# Designing an antibody Fv against FlgB

The target is flagellar basal body rod protein FlgB from Mesoaciditoga lauensis.

Target sequence: MFQGIDLLQSAMGVSSLTNQVIANNIANADTPNFKASYVAAQVQSNPERVEGQVITDTSTSISNDGNNVDINQQMALLAENTIKYETLTLLTSMSFKRYSDVLTNV

Starting Fv, numbered sequentially along each chain: VH: EVQLQQSGTVLARPGTSVKMSCKASGYTSTLYFFHWVKQRPGQGLEWIGSILAGFDATNYKQKFKGKAKLTAVTSASTAYMEVNSLTNEDSAVYYCTRSGLTMRMDYWGQGTLVTVSA VL: DIQMTQTTSSLSASLGDRVTIGCRASQDIGYIVNWYQQKPDGAVRLLIYYVTRLHSGVPSRFSGSGSGTHFSLTISNLEQEDIGTYFCHQFRNLKWTFGSGTKLEIK

Here is the predicted structure of the unmutated complex.
């Protein structure tokens, strides 16, 4: 049964999107009036999956040019999300290994 | 607030097994790991293995495969570790700790002292 | 097989001092480093995650820096309660290695 695979695959997709959003924030750390975005993730049902929504934080400027990117925070978030992706990859591999064992032992 | 309560001190003889527990309380969250860490007297920390609560999925450091067995009872929020074929090398404090998917071990148990002596 | 080296095994300092504890990785691990404190009674707690992020409830006198292969934990204005052993921890590729620890004593 593949019931957990949609959840893991969608979570990996949202994590990949999150990496792209963080990379974009980092690339725009010196862009005047740039506002950092983040991904808000929600678990849905039928099927059970993770969906991500890109949200732009317009609340606070941290520099004279209207830019609110904190580069050190973004680098730490990138590392944290990279580990999340690796963990999800491991969990997916464990699921596929169990399924593969059933198929090869027929 | 999450708390991890570990089982009490064990005095064991060589060649026997010990099973210790780690109960999580004050937390009803979703997907998390229990991790187990060994510390021999006067030495540093060594990872033993991890178990994903609710999925019966384990990952062990190679030297502990077959030596340690991790299990969990999700409804009781309790993880267990059994260490078999005890020798003096197994005398240590064993910690349990918890993390989400990003390996931030934000809560640690108080440790379980295991002493193996003839 | 990433090794974490804490070359200073013990360190003695006075109250109010600024103390820096170093940790070196055998290869580039980016920001994938946490710091832990073990009190003399054996209690362990998280201090810093992902090099610079201060864990909730940890005093702001603790800070972290570094990237790649060199990492530091700094304690400003050392207090009596800071006695203990400090471990760096890397987990790139979900393969855990702790440094050997730096024991901090107050003279």
């Amino acid at each position: 049964m593949f019931q957990g695979i949609d959840l893991l695959q969608s979570a990996m997709g949202v994590s990949s999107l999150t990496n792209q959003v963080i990379a974009n924030n980092i690339a725009n750390a010196d862009t005047p009036n740039f506002k950092a975005s983040y991904v808000a993730a929600q678990v849905q049902s039928n099927p059970e999956r993770v969906e991500g929504q890109v949200i732009t934080d317009t609340s606070t400027s941290i520099s004279n040019d209207g830019n609110n990117v904190d580069i050190n925070q973004q680098m730490a978030l990138l590392a944290e999300n990279t580990i999340k992706y690796e963990t999800l990859t491991l969990l997916t591999s464990m699921s596929f290994k169990r399924y593969s064992d059933v198929l090869t032992n027929v | 607030e999450v708390q991890l309560q570990q089982s009490g001190t064990v005095l064991a003889r060589p060649g026997t097994s010990v099973k210790m527990s780690c109960k999580a309380s004050g937390y009803t969250s979703t997907l998390y790991f229990f991790h187990w860490v060994k510390q021999r007297p006067g030495q540093g920390l060594e990872w033993i293995g991890s178990i994903l609560a609710g999925f019966d999925a384990t990952n062990y450091k190679q030297k502990f495969k077959g030596k340690a067995k991790l299990t969990a009872v999700t409804s009781a929020s309790t993880a267990y570790m059994e260490v078999n074929s005890l020798t003096n090398e197994d005398s240590a404090v064993y910690y349990c700790t918890r993390s989400g998917l990003t390996m931030r071990m934000d809560y640690w148990g108080q440790g379980t002292l295991v002493t193996v002596s003839a | 097989d990433i090794q974490m080296t804490q070359t200073t095994s013990s360190l003695s300092a006075s109250l109010g001092d600024r103390v820096t504890i170093g940790c070196r990785a055998s290869q580039d691990i980016g920001y994938i480093v946490n710091w832990y404190q073990q009190k003399p009674d054996g209690a362990v707690r998280l201090l810093i995650y992902y090099v610079t992020r201060l864990h909730s409830g940890v005093p702001s006198r603790f800070s972290g820096s570094g990237s790649g292969t060199h990492f530091s934990l700094t304690i400003s204005n050392l207090e009596q309660e800071d006695i203990g052993t400090y471990f760096c921890h890397q987990f790139r590729n979900l393969k855990w290695t702790f440094g050997s620890g730096t024991k901090l004593e107050i003279k």

All structures and binding effects here are predicted, not measured.

## The margin of the heavy-chain site

Heavy-chain Phe55, in CDR-H2, grazes target Arg98, while heavy-chain Met105, in CDR-H3, makes no lasting contact. Would changing Phe55 to Met and Met105 to Leu hurt binding?

Result: No, it should help, according to the prediction, and this mutant becomes the parent. Met55 only brushes target Ser95 and Leu105 stays off the target, so the contacts do not explain the gain.

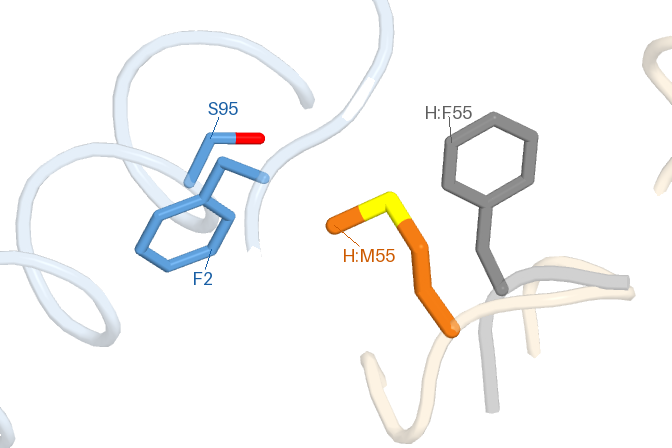
Heavy-chain Phe55 to Met near target Phe2 and Ser95, with the old side chain gray, the new one orange and target residues blue. Throughout, dashed lines are the polar contacts of just the one model drawn; only those that persist from model to model count as bonds in the text.

## Around target Glu80

In CDR-L2, light-chain Tyr50 lies against target Ala79, Glu80 and Ile83, and light-chain Arg53 touches target Ala76 and forms a salt bridge with Glu80. True or false: Tyr50 to Leu with Arg53 to Val weakens binding.

Result: True, predicted binding is weaker. Leu50 keeps the same neighbours, but the salt bridge goes, as does heavy-chain Thr102's hydrogen bond to target Glu80. That carboxylate is probably left short of polar partners.

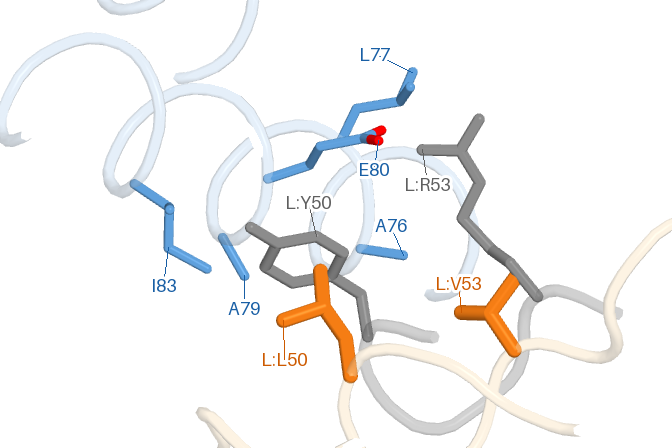
Light-chain Tyr50 to Leu and Arg53 to Val near target Ala76, Ala79, Glu80 and Ile83.

In CDR-H3, heavy-chain Thr102 hydrogen-bonds to target Glu80 and rests against it and Lys84; heavy-chain Arg104 skims Glu80. With Thr102 to Val and Arg104 to Glu, does the binder become less sticky?

Result: Yes, far less sticky in the prediction, with no reliable bound structure. Removing a hydroxyl and adding negative charge beside a glutamate could both contribute.

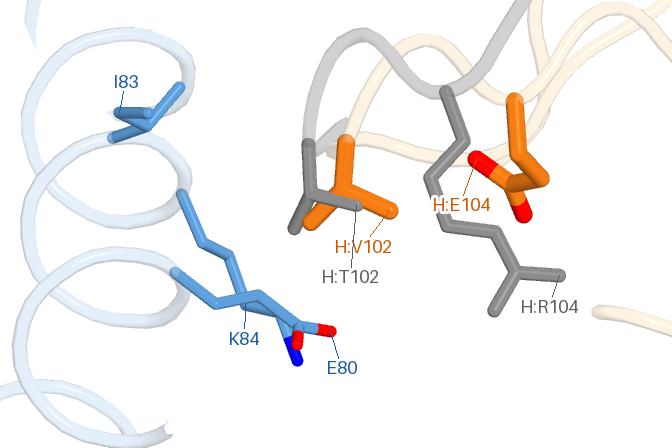
Heavy-chain Thr102 to Val and Arg104 to Glu near target Glu80, Ile83 and Lys84.

Light-chain Tyr31, in CDR-L1, covers target Met75 and Ala76. Would Tyr31 to Phe hurt, together with light-chain Arg53 to Leu at the salt bridge?

Result: Yes, it is predicted to hurt. Phe31 keeps both contacts, and Leu53 meets target Ala76 and Leu77 but cannot pair with Glu80. Either the lost charge or the lost hydroxyl may matter.

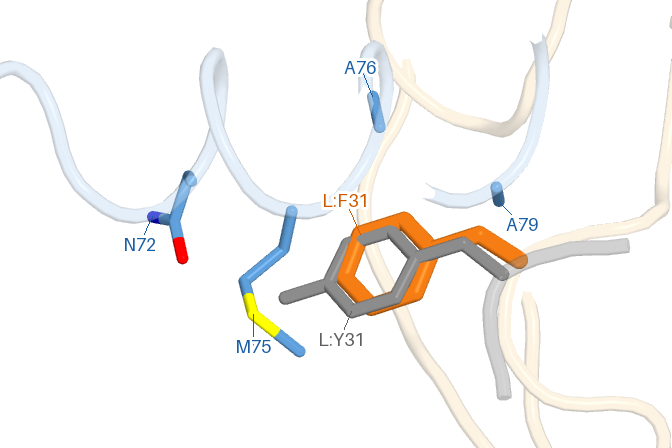
Light-chain Tyr31 to Phe near target Asn72, Met75 and Ala76.

Light-chain Phe91, in CDR-L3, presses on target Ile83. True or false: Phe91 to Met weakens binding when combined with heavy-chain Thr102 to Val, beside target Glu80 and Lys84.

Result: True, modelled binding is much weaker. Val102 stays in contact but cannot hydrogen-bond, Met91 leaves the target, and light-chain Tyr31 and Leu94 lose contacts. New heavy-chain contacts elsewhere suggest that the Fv has shifted.

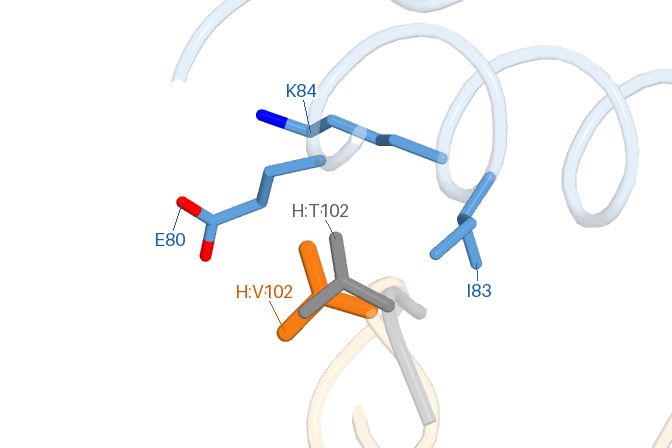
Heavy-chain Thr102 to Val near target Glu80, Ile83 and Lys84.

## CDR-H2 and the light-chain framework

Heavy-chain Leu52 sits against target Leu91, and light-chain Tyr49, in the framework, just reaches target Glu80. With Leu52 to Phe and Tyr49 to Phe, is the binder less sticky?

Result: No, it is predicted to be about equally sticky, and the parent stays. Both phenylalanines keep the old contacts, suggesting room for a ring at 52 and little need for the hydroxyl at 49.

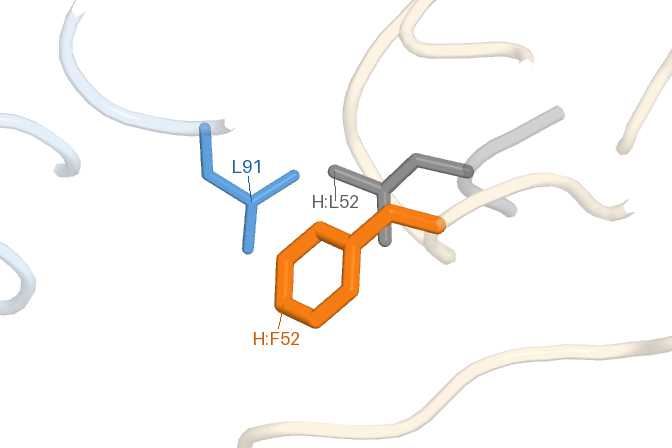
Heavy-chain Leu52 to Phe beside target Leu91.

## The centre of the site

Heavy-chain Thr102 and light-chain Tyr50 both lie against target Glu80. Would Thr102 to Tyr with Tyr50 to Lys hurt?

Result: Yes, it is predicted to hurt badly, and no dependable complex emerges. Lysine could complement the glutamate, but moving the bulky ring from one position to the other may spoil the fit.

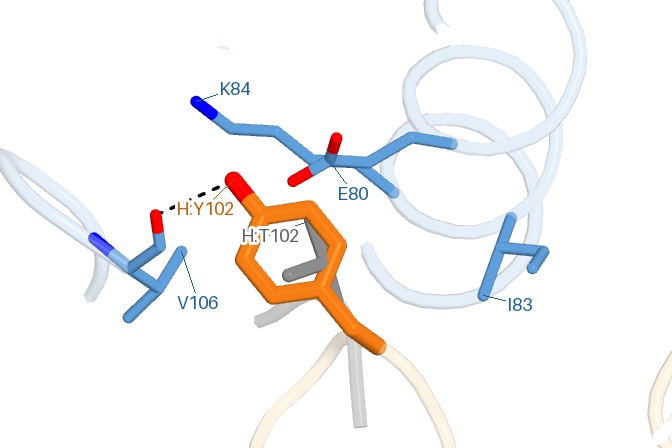
Heavy-chain Thr102 to Tyr near target Glu80, Ile83 and Lys84.

Heavy-chain Leu101 nestles among target Lys84, Thr87 and Leu88, with a backbone hydrogen bond to Thr87. True or false: Leu101 to Val, plus heavy-chain Thr102 to Tyr beside target Glu80, weakens binding.

Result: True, expected binding falls sharply, and the Fv's placement is uncertain. Valine may be too short to fill leucine's place, and tyrosine too large for threonine's.

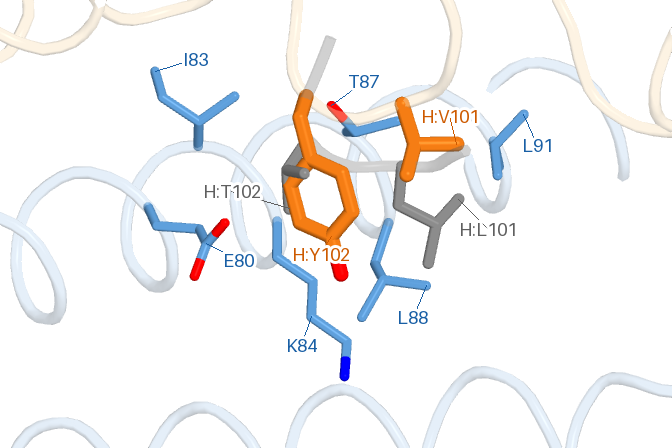
Heavy-chain Leu101 to Val and Thr102 to Tyr near target Glu80, Lys84, Thr87 and Leu88.

## The light-chain loops

Light-chain Tyr31 covers target Met75 and Ala76, while light-chain Arg53 pairs with target Glu80. With Tyr31 to Pro and Arg53 to Asn, does the binder become less sticky?

Result: Yes, its predicted grip is far weaker. Neither new residue holds the target, and light-chain Ile32 and Tyr50 also lose contacts. Proline removes the ring and may distort CDR-L1, though its share of the loss is unclear.

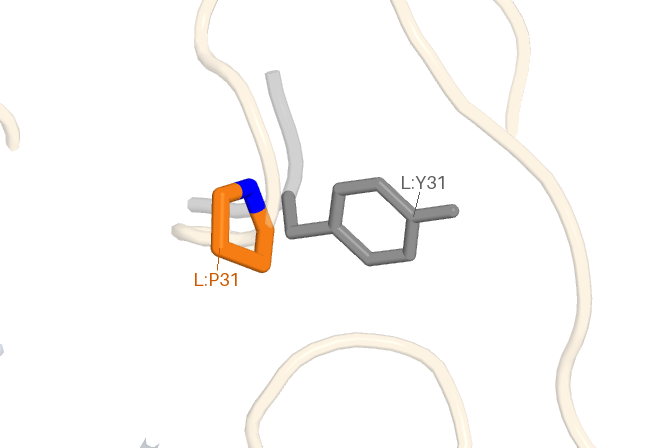
Light-chain Tyr31 to Pro, with the old binder overlaid on the new pose and no target residue near enough to draw.

Light-chain Tyr31 and Tyr50 together span target Met75 to Ile83. Would Tyr31 to Val with Tyr50 to Arg hurt?

Result: Yes, the prediction is for weaker binding. Val31 loses contact, and Arg50 forms a salt bridge with target Glu80 while light-chain Arg53 loses its own. Trading one bridge for another apparently cannot make up for two rings.

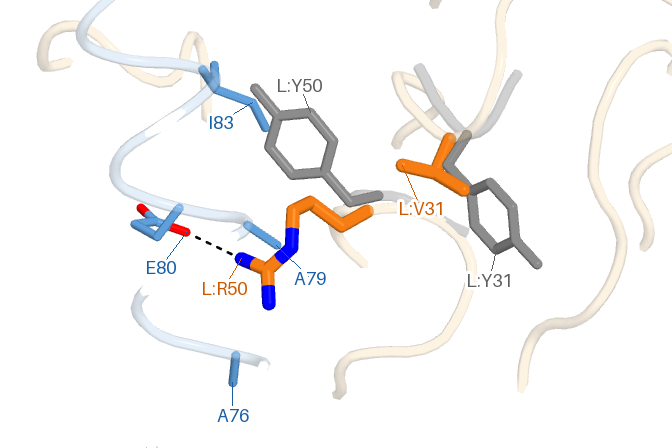
Light-chain Tyr50 to Arg and Tyr31 to Val near target Ala76, Ala79, Glu80 and Ile83, with the old binder overlaid on the new pose.

Light-chain Ile32 touches target Ile83, and light-chain Leu94, in CDR-L3, rests on target Thr87 and Leu90. True or false: Ile32 to Pro with Leu94 to Gly weakens binding.

Result: True, computed binding is far weaker. Pro32 reaches target Ala79 and Ile83, but Gly94 hardly meets Leu90, and light-chain Tyr31 loses its hold. Lost hydrophobic cover and altered loop shapes are plausible causes.

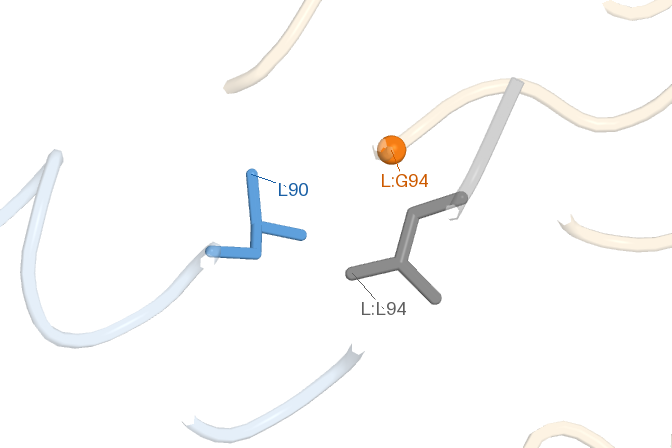
Light-chain Leu94 to Gly near target Leu90, with the old binder overlaid on the new pose.

## Along the target helix, from Asn72 to Leu91

Heavy-chain Met103 lightly touches target Ile83 and Thr87, near light-chain Leu94's contacts with Thr87 and Leu90. With Met103 to Pro and Leu94 to Thr, is the binder less sticky?

Result: Yes, much less by prediction, with no trustworthy binding arrangement. Proline may bend CDR-H3, while threonine offers less nonpolar surface than leucine.

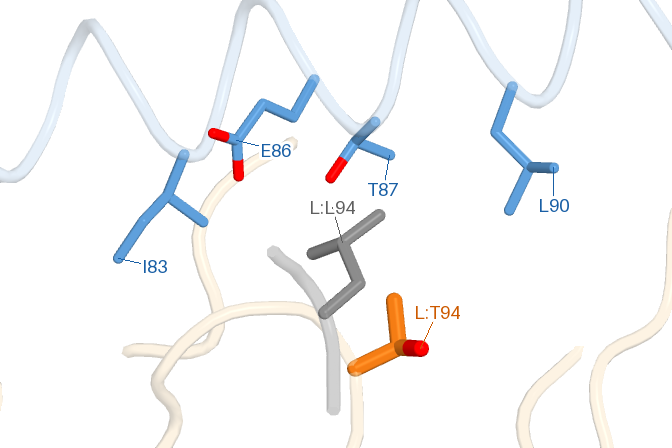
Light-chain Leu94 to Thr near target Glu86, Thr87 and Leu90.

Heavy-chain Leu52 contacts target Leu91, and light-chain Tyr49 grazes target Glu80. Would Leu52 to Lys with Tyr49 to Asp hurt?

Result: No, it is actually expected to help, and this mutant becomes the parent. Lys52 still meets target Leu91, probably through its hydrocarbon stem, and Asp49 is clear of the target. Heavy-chain Met103 settles onto target Ile83 and light-chain Tyr50 onto Ala76. This packing may outweigh the loss of heavy-chain Thr102's hydrogen bond and light-chain Leu94's contact with target Thr87.

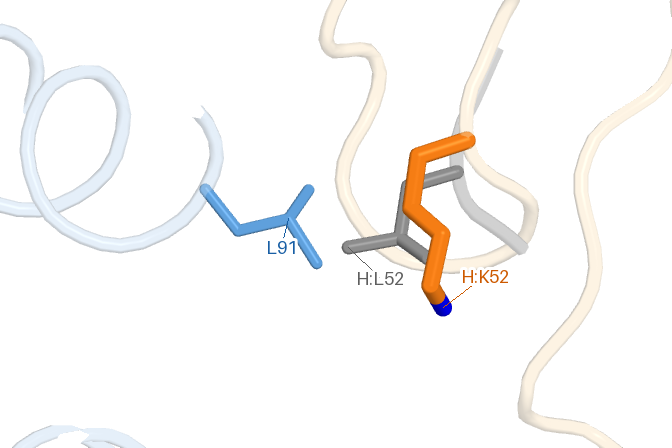
Heavy-chain Leu52 to Lys beside target Leu91.

Heavy-chain Thr102 still rests on target Glu80 and Lys84, and light-chain Tyr31 now hydrogen-bonds to target Asn72 while covering Met75 and Ala76. True or false: Thr102 to Asp with Tyr31 to Ala weakens binding.

Result: True, modelled binding weakens. Asp102 brings negative charge close to target Glu80, and Ala31 gives up the hydrogen bond and most of the packing. Both probably cost something.

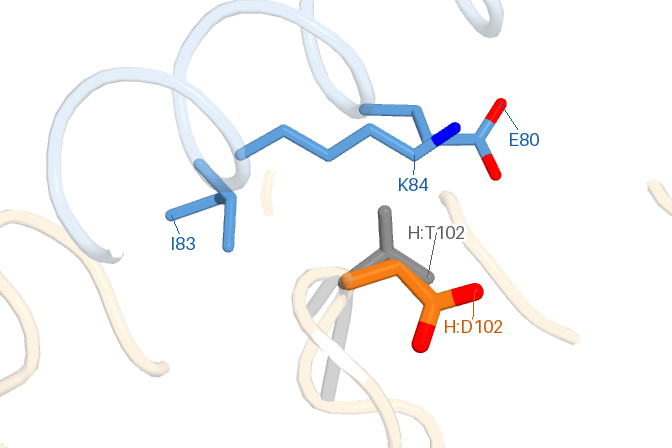
Heavy-chain Thr102 to Asp near target Glu80, Ile83 and Lys84.

Light-chain Thr52, in CDR-L2, skims target Asn72 and Ala76, while light-chain Phe91 presses on target Ile83. With Thr52 to Ile and Phe91 to Asn, is the binder less sticky?

Result: No, predicted stickiness is about the same, so the parent stays. Ile52 sits more firmly on both its neighbours, while Asn91 only grazes target Ile83. A gain and a loss may be cancelling.

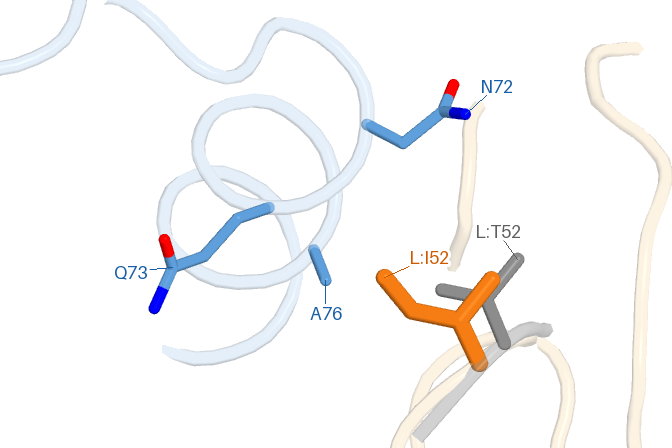
Light-chain Thr52 to Ile near target Asn72, Gln73 and Ala76.

Light-chain Arg53, next to the lightly engaged Thr52, touches target Ala76 and pairs with Glu80. Would Thr52 to Ile with Arg53 to Asn hurt?

Result: No, it should improve predicted binding, and this mutant becomes the parent. Ile52 again fits against target Asn72 and Ala76, while Asn53 gives up the salt bridge. That bridge is evidently dispensable here, so the earlier losses involving Arg53 may reflect the accompanying substitutions or the different parent.

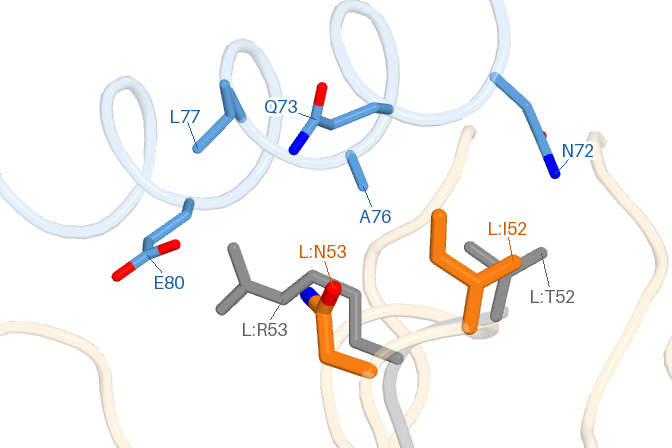
Light-chain Thr52 to Ile and Arg53 to Asn near target Asn72, Ala76 and Glu80.

Light-chain Asn93 just reaches target Glu86, and heavy-chain Thr102 lies against target Glu80 and Lys84. True or false: Thr102 to Trp with Asn93 to Met weakens binding.

Result: True, computed binding is weaker. Trp102 keeps the same neighbours and Met93 adds a backbone hydrogen bond to target Glu86, so the contacts do not explain the decline. Crowding by tryptophan is one possibility.

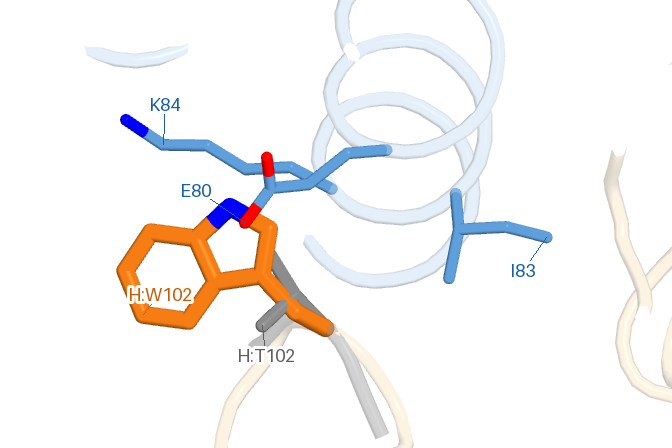
Heavy-chain Thr102 to Trp near target Glu80, Ile83 and Lys84.

Light-chain Tyr50 spans target Ala76, Ala79, Glu80 and Ile83. With Tyr50 to Gly, plus heavy-chain Thr102 to Trp beside target Glu80, is the binder less sticky?

Result: Yes, far less in the prediction, with no credible bound structure. The drop exceeds that of the other Trp102 mutant, suggesting that Tyr50's ring matters.

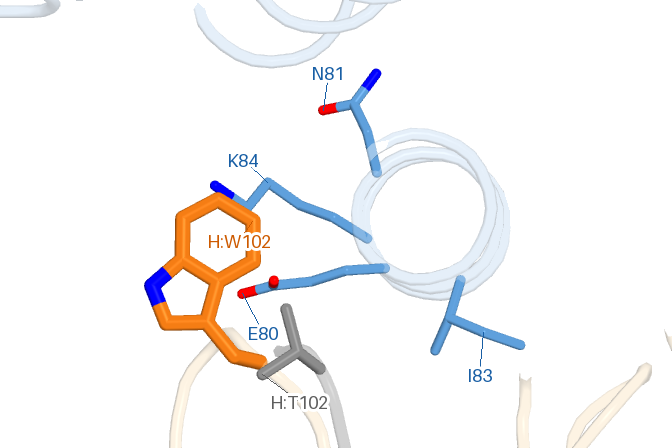
Heavy-chain Thr102 to Trp near target Glu80, Asn81, Ile83 and Lys84, with the mutant overlaid on the parent's pose.

## The whole interface

The best design carries heavy-chain Leu52 to Lys, Phe55 to Met and Met105 to Leu, with light-chain Tyr49 to Asp, Thr52 to Ile and Arg53 to Asn. Its predicted binding is far better than the starting Fv's, and its interface is modelled with confidence.

Final sequence: VH: EVQLQQSGTVLARPGTSVKMSCKASGYTSTLYFFHWVKQRPGQGLEWIGSIKAGMDATNYKQKFKGKAKLTAVTSASTAYMEVNSLTNEDSAVYYCTRSGLTMRLDYWGQGTLVTVSA VL: DIQMTQTTSSLSASLGDRVTIGCRASQDIGYIVNWYQQKPDGAVRLLIDYVINLHSGVPSRFSGSGSGTHFSLTISNLEQEDIGTYFCHQFRNLKWTFGSGTKLEIK

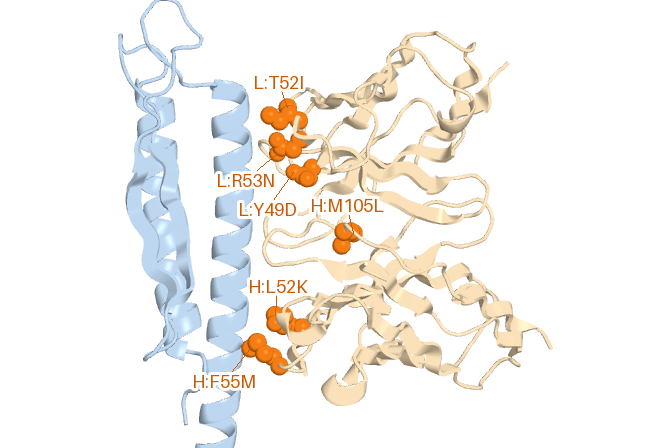
The final complex, with the target pale blue, the binder pale orange and side chains that differ from the start as orange spheres.

The predictions favor broad, close packing along the target's helical face from Asn72 to Met94. Because substitutions came in pairs, preferences at single positions remain inferences.

On the light chain, they favor Tyr31 and Ile52 over target Asn72 and Ala76, Tyr50 across target Ala76 to Ile83, and Leu94 against target Leu90. Light-chain Ile32 and Phe91 add nonpolar cover for target Ile83.

On the heavy chain, they favor Leu101 against target Lys84, Thr87 and Leu88, followed by a small, uncharged Thr102; every mutant replacing that threonine fares worse. Heavy-chain Arg104 supplies the final salt bridge to target Glu80. Heavy-chain position 52 accepts varied side chains that offer hydrocarbon surface to target Leu91.

The predictions argue against acidic CDR-H3 residues beside target Glu80, bulky rings at heavy-chain 102, proline or glycine at the loop positions tried, and giving up light-chain Tyr31 or Tyr50.